The target is 6,7-dimethyl-8-ribityllumazine synthase from Leifsonia xyli subsp. xyli.

Target sequence: MSGAGAPGAAERIDGTGLRVVIVAGAWHEEIANGLIAGAERTLEAAGASWSIARVPGSFELPVASKAALEAGADAVVALGVIIRGGTPHFEYVSAAATDGLTRVALNTGKPVGFGVLTLDDEAQGLDRAGLPGSTEDKGAEAAHAALATAVALRALRG

Starting nanobody, numbered sequentially along the chain: QVQLVETGGGLVQAGGSLRLSCAASGSTFSYYAYGWFRQAPGKEREFVATIGFSDSVTYYADSVKGRFTISRDNGKNMVYLQMHSLKPEDTAIYYCAATRTFPSRDAEDYDYWGQGTQVTVSS

A model of the two together, with the target as the first chain:
């Protein structure tokens, strides 16, 4: 099997006219802010407009994402940080967020970019949050996925 | 709704520096993107700089690029405009503004405005 990640850098999406809501949990502020920054850079590069909704934690991401999409957003970028031992009920919160966001996307027919990190420790999160020295930019990846899917859905429905 | 108060204006010689501060209160600071705009006597209000919901997305008017830096301090609920290499044409009332949407260069996208602080640059 190919052992590497994605092929080269993802191309920019033309997000002109798309309205995107970033829905971000408040836990683990430095990691969360990195995810938000990556998402903002990606949305800006695509020419999309966006706003932010903050929720207490990753458990609340599905209901807020649903509300944003029902209120007219074209896509959501859902950002959360769940650390084993640092977030009460780690397995339950992780499953609830994942299952809930999947249900929101299917029930609304609109894309939810999945940027919920389920981590063993804080260092892992810092490395994935697109901060100086990070090897990954999961906020940017989640925003890109939301945008690309929104464009693909327009083509399918058009 | 957010309330905004600017400070840090004053008289400065050309080539000098000032740091403007914008204190935000009355609502959650992290829910807003912020901008600085300015208005010289007899002129229309113009865009200076904007910053997103984090400090990683910033834009500047061409006339200030390389000289001004916008920043935010979420711990203090403050937005700053650090100004260097000031010129007489920078003389204006500087306004802090906030929006619930993305960091826009268009003043019409900002819903909340401060009272402004005067910056005067002598030649």

All structures and binding effects described here are computational predictions rather than experimental measurements.

The first step is F53R+Y59K, in the binder's CDR2 loop. Phe53 rests against target Glu40, Trp50, Ser51 and Ile52, and its backbone hydrogen-bonds to Glu40; Tyr59 touches and hydrogen-bonds to target Glu44. According to the prediction, the variant binds far worse than the incumbent, the starting design. No reliable binding pose emerges. Positive charges might seem suited to these glutamates, but probably cannot replace the packing of one or both rings.

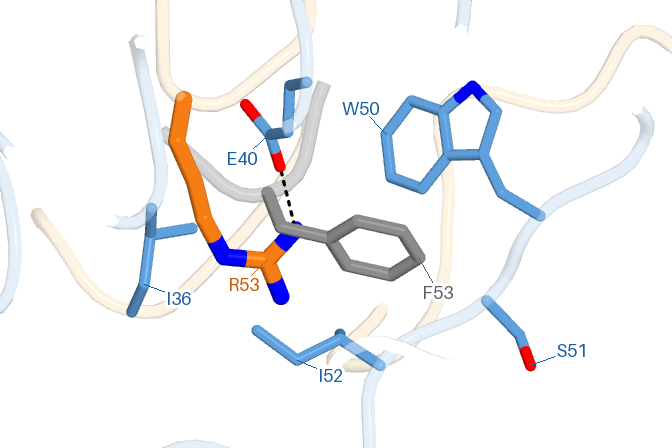
F53R beside target Glu40, Trp50 and Ile52, with the old side chain gray, the new one orange and target residues blue. These views use one predicted model apiece and draw its polar contacts as dashes; only those that persist from model to model count as bonds in the text.

P103L replaces a CDR3 proline that lies against target Trp50. With it in place, the binder is predicted to underperform the incumbent badly. Its placement becomes uncertain. Leucine is also nonpolar, so proline's shape or backbone rigidity may be what matters.

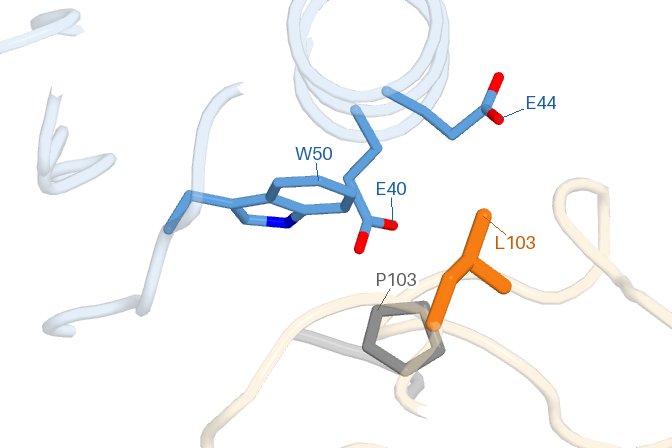
P103L overlaid on the earlier pose, near target Glu40, Glu44 and Trp50.

V57A+T101S trims two binder side chains. Val57 in CDR2 contacts target Glu40 and Arg41, while Thr101 in CDR3 grazes Trp50 and Ser51. In predicted binding, the pair makes the design far inferior to the incumbent. No dependable pose remains. Lost valine packing is a plausible cause, though neither mutation is tested alone.

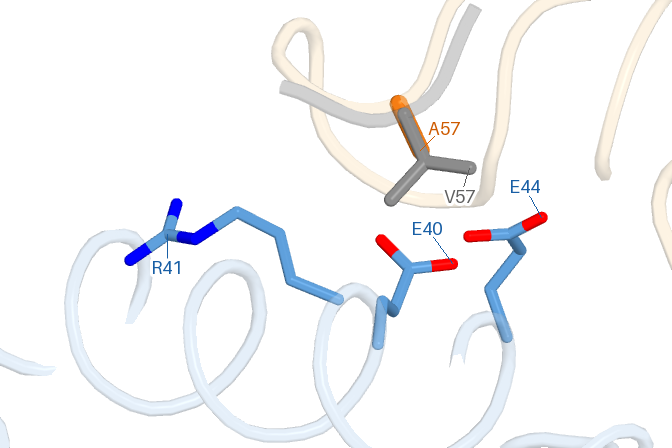
V57A overlaid on the earlier pose, near target Glu40, Arg41 and Glu44.

S56I alters a CDR2 serine that brushes Ala37 and Arg41 on a target helix. The modelled complex seems much more loosely bound. It has no settled arrangement, perhaps because a branched, nonpolar side chain fits poorly beside the helix.

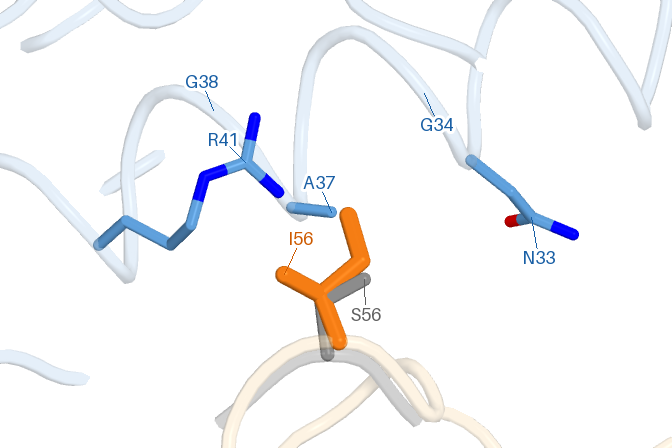
S56I overlaid on the earlier pose, near target Asn33, Ala37 and Arg41.

Y31F+S56D changes that serine again and removes the hydroxyl from CDR1 Tyr31, which leans on target Arg54. The binder is expected to rank far below the incumbent. It cannot be placed reliably, so the missing hydroxyl and the added charge both remain suspects.

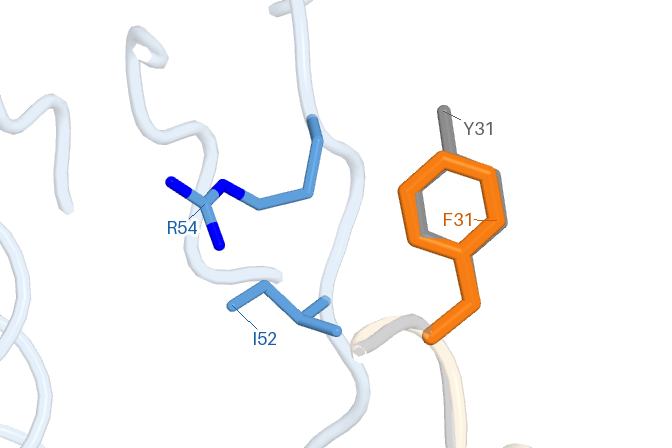
Y31F overlaid on the earlier pose, near target Ile52 and Arg54.

Y34F removes the hydroxyl from a CDR1 tyrosine with no consistent target contact. According to the prediction, this variant binds far worse than the incumbent. Its pose is undetermined. Contacts do not explain the loss, though the hydroxyl might support the binder's own loops.

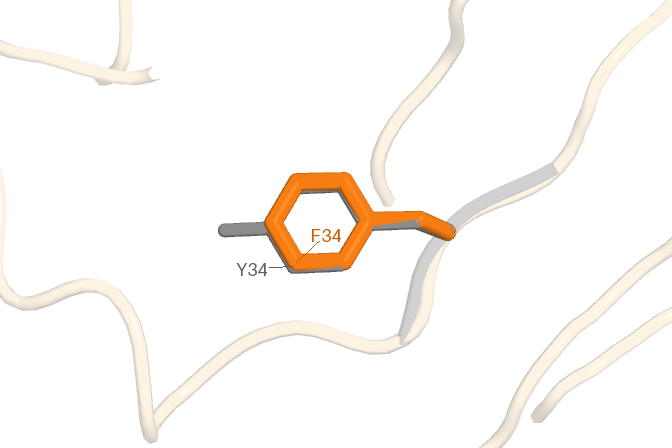
Y34F overlaid on the earlier pose, with no target residue close enough to draw.

S54R enlarges a CDR2 serine that touches target Ala37 and hydrogen-bonds to Glu40 through both backbone and side chain. With it in place, the modelled binder falls far short of the incumbent. No convincing pose is found. Arginine is probably too long to reproduce serine's close bonding, despite a charge complementary to Glu40.

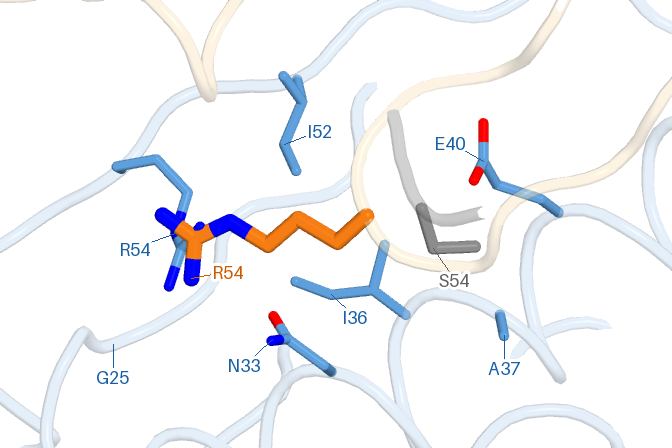
S54R overlaid on the earlier pose, near target Ile36, Ala37 and Glu40.

Y31F+T101W changes the binder tyrosine that meets target Arg54 and the threonine that skims Trp50 and Ser51. In computed binding, the design is far inferior to the incumbent. Its position on the target is unresolved. Tryptophan may crowd the target strand, but Y31F, now shared by two losing variants, could also be responsible.

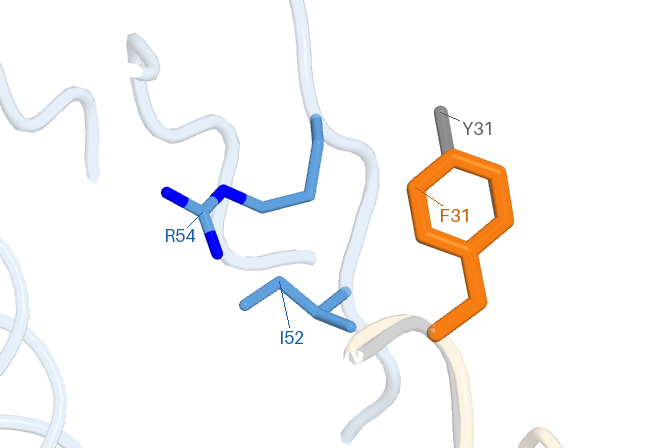
Y31F overlaid on the earlier pose, beside target Ile52 and Arg54.

Y31D+T101I puts an acid in place of the tyrosine against target Arg54, and isoleucine in place of the threonine near Trp50 and Ser51. The predicted complex seems much more tightly bound, and this variant becomes the incumbent. Binder Asp31 forms a salt bridge with Arg54, while Ile101 only grazes Trp50. The backbone of binder Ser30 gains a hydrogen bond to Arg54, and packing against target Ser49 passes from binder Phe102 to Pro103. Charge pairing is an appealing explanation, but the gain belongs to both mutations together.

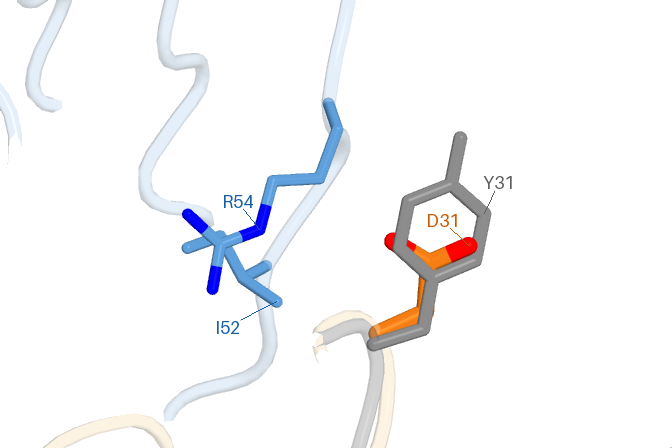
Y31D beside target Ile52 and Arg54.

S56Y acts on a CDR2 serine that, in the new incumbent, touches target Ala37 and hydrogen-bonds to its backbone. The binder is predicted to rank far below the incumbent. Tyr56 lies against target Asn33, Ala37 and Leu131, and some packing is gained elsewhere. However, the bond to Ala37 disappears, binder Ser30 loses its hydrogen bonds to Arg54, and binder Val57 leaves Glu44. The ring apparently shifts the binder, trading polar bonds for less useful packing.

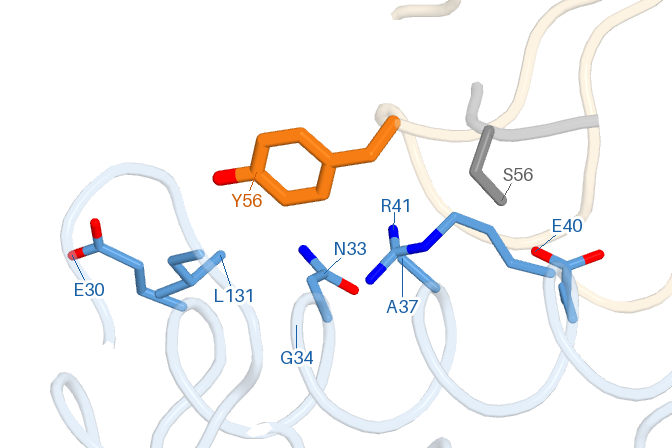
S56Y among target Asn33, Ala37, Arg41 and Leu131.

S30D+V57R adds two charges to the binder. Ser30 in CDR1 hydrogen-bonds to target Arg54 through backbone and side chain, and Val57 now sits against Glu40 and Glu44. According to the prediction, the variant binds far worse than the incumbent. It yields no trustworthy pose. Both charges look complementary to the target, so size or geometry may be the obstacle at either site.

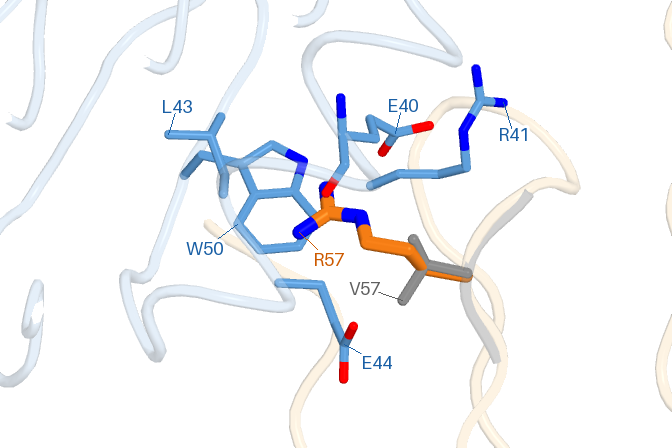
V57R overlaid on the earlier pose, near target Glu40, Arg41 and Glu44.

A33G removes a methyl group from a CDR1 residue with no lasting target contact. With it in place, the binder is predicted to outbind the incumbent, and the mutation is kept. Gly33 makes no lasting contact either, so the interface offers no explanation. Glycine may let the loop settle more comfortably.

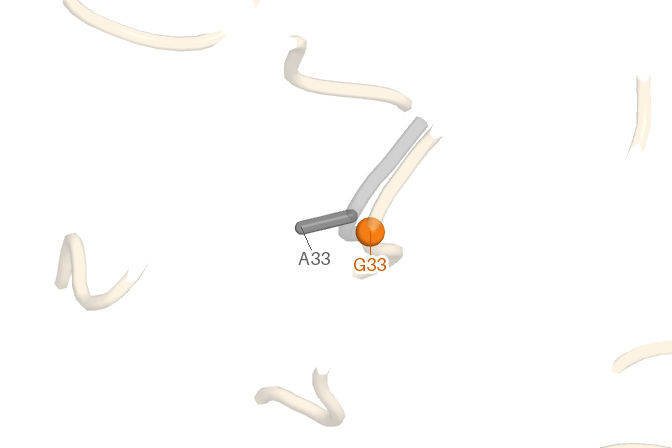
A33G, with no target residue close enough to draw.

T99V exchanges a hydroxyl for a methyl group at a CDR3 position that does not regularly touch the target. In predicted binding, it makes the design superior to the incumbent, and it is carried forward. Val99 likewise lacks a steady contact. The benefit is presumably indirect, perhaps through better packing within the binder.

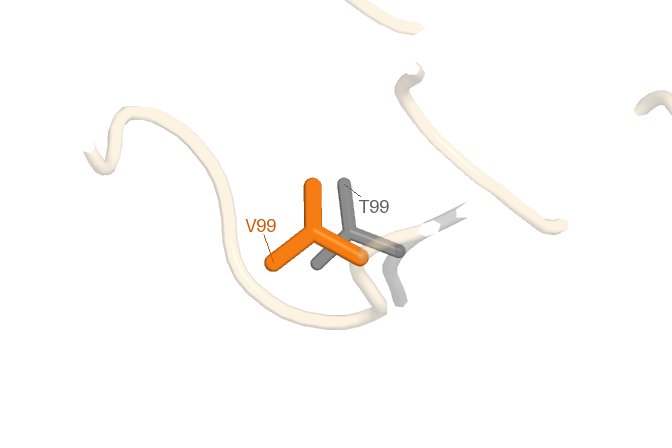
T99V, with no target residue close enough to draw.

G52R adds a long side chain to a CDR2 glycine in slight contact with target Glu40. The computed complex seems much more loosely bound than the incumbent's. No clear pose survives, which suggests too little room for arginine even beside an acid.

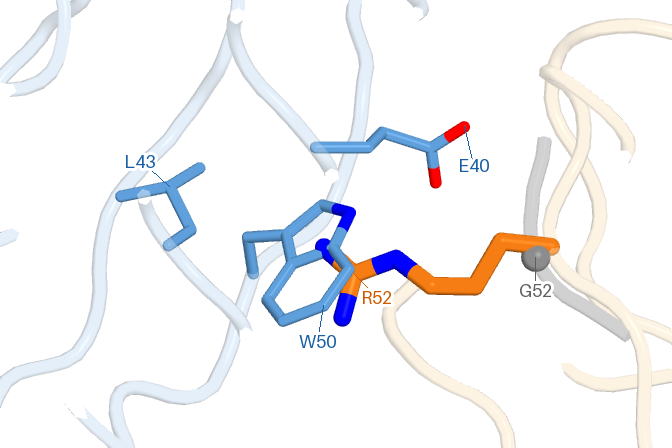
G52R overlaid on the earlier pose, near target Glu40, Leu43 and Trp50.

S56I returns on the current incumbent, whose Ser56 touches target Ala37 and bonds to its backbone. The binder is expected to rank far below the incumbent. Ile56 holds no steady contact, and binder Tyr59 stops packing against target Glu44. Isoleucine cannot supply serine's side-chain hydrogen bond, and its bulk may displace the loop.

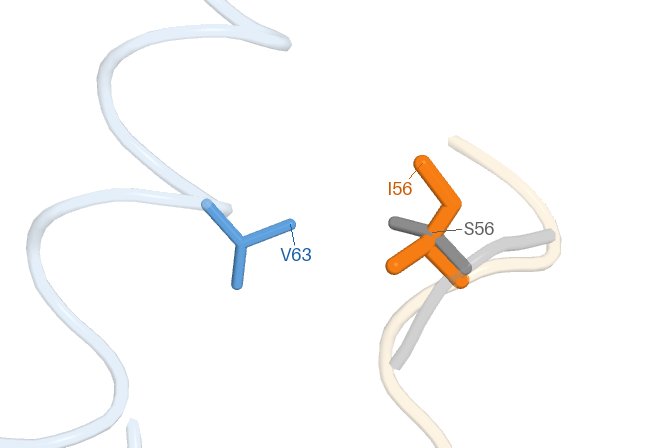
S56I near target Val63, with the old binder overlaid on the new pose.

G52L places a nonpolar side chain on the binder glycine that grazes target Glu40. According to the prediction, the variant binds far worse than the incumbent. Its pose is uncertain. Since leucine and arginine fare alike, size or a need for glycine's backbone freedom is a likelier cause than charge.

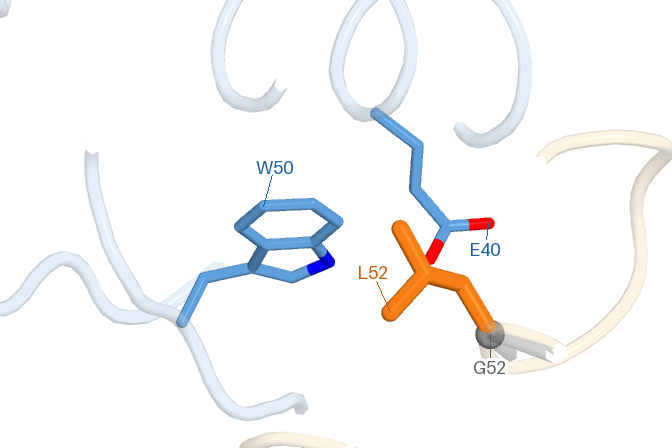
G52L overlaid on the earlier pose, near target Glu40 and Trp50.

G52Y+F53L changes the same glycine and its neighbour Phe53, which spans target Glu40, Trp50, Ser51 and Ile52. With both in place, the binder is predicted to underperform the incumbent by a wide margin. No reliable pose results. Crowding at position 52 would fit the earlier steps, although losing the phenylalanine ring may contribute.

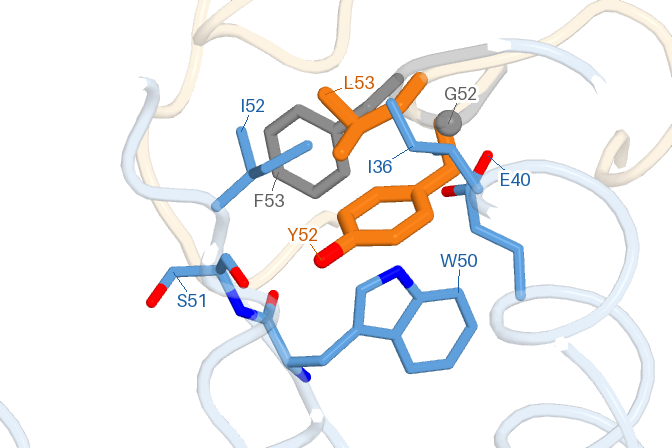
G52Y+F53L overlaid on the earlier pose, near target Glu40, Trp50, Ser51 and Ile52.

The best design carries Y31D+A33G+T99V+T101I. It is predicted to bind far better than the starting nanobody, and its interface is modelled with confidence.

Final sequence: QVQLVETGGGLVQAGGSLRLSCAASGSTFSDYGYGWFRQAPGKEREFVATIGFSDSVTYYADSVKGRFTISRDNGKNMVYLQMHSLKPEDTAIYYCAAVRIFPSRDAEDYDYWGQGTQVTVSS

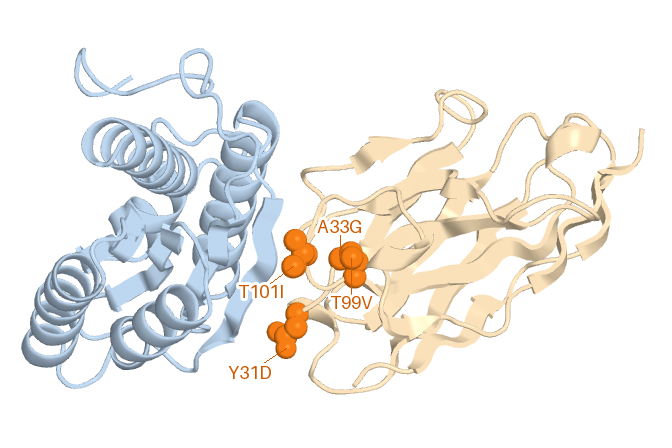
The whole final complex, with the target pale blue, the binder pale orange and side chains that differ from the start as orange spheres.

Against this target, the predictions favor a binder that fits closely across the helix bearing Ala37, Glu40 and Glu44 and the strand running from Ser49 to Arg54. CDR2 carries much of the interface. It is best served by glycine at 52, an aromatic ring at 53, small hydrogen-bonding serines at 54 and 56, a compact nonpolar valine at 57, and a tyrosine at 59 that reaches target Glu44. The evidence for 53, 57 and 59 comes from contacts and paired mutations only. In CDR3, Phe102 and Pro103 cover target Trp50, with Phe102 also bonding to it backbone to backbone.

Near target Arg54, the predictions favor a backbone hydrogen bond from binder Ser30, and aspartate at 31 in combination with isoleucine at 101 in CDR3. The Asp31 salt bridge is not among the final model's steady contacts, so its importance is uncertain. Binder Gly33 and Val99 appear to help without steady contact. The changes to avoid are larger side chains at 52, 54 and 56, loss of the Pro103 ring or the Tyr34 hydroxyl, and long basic residues in CDR2, however attractive the nearby glutamates make them look.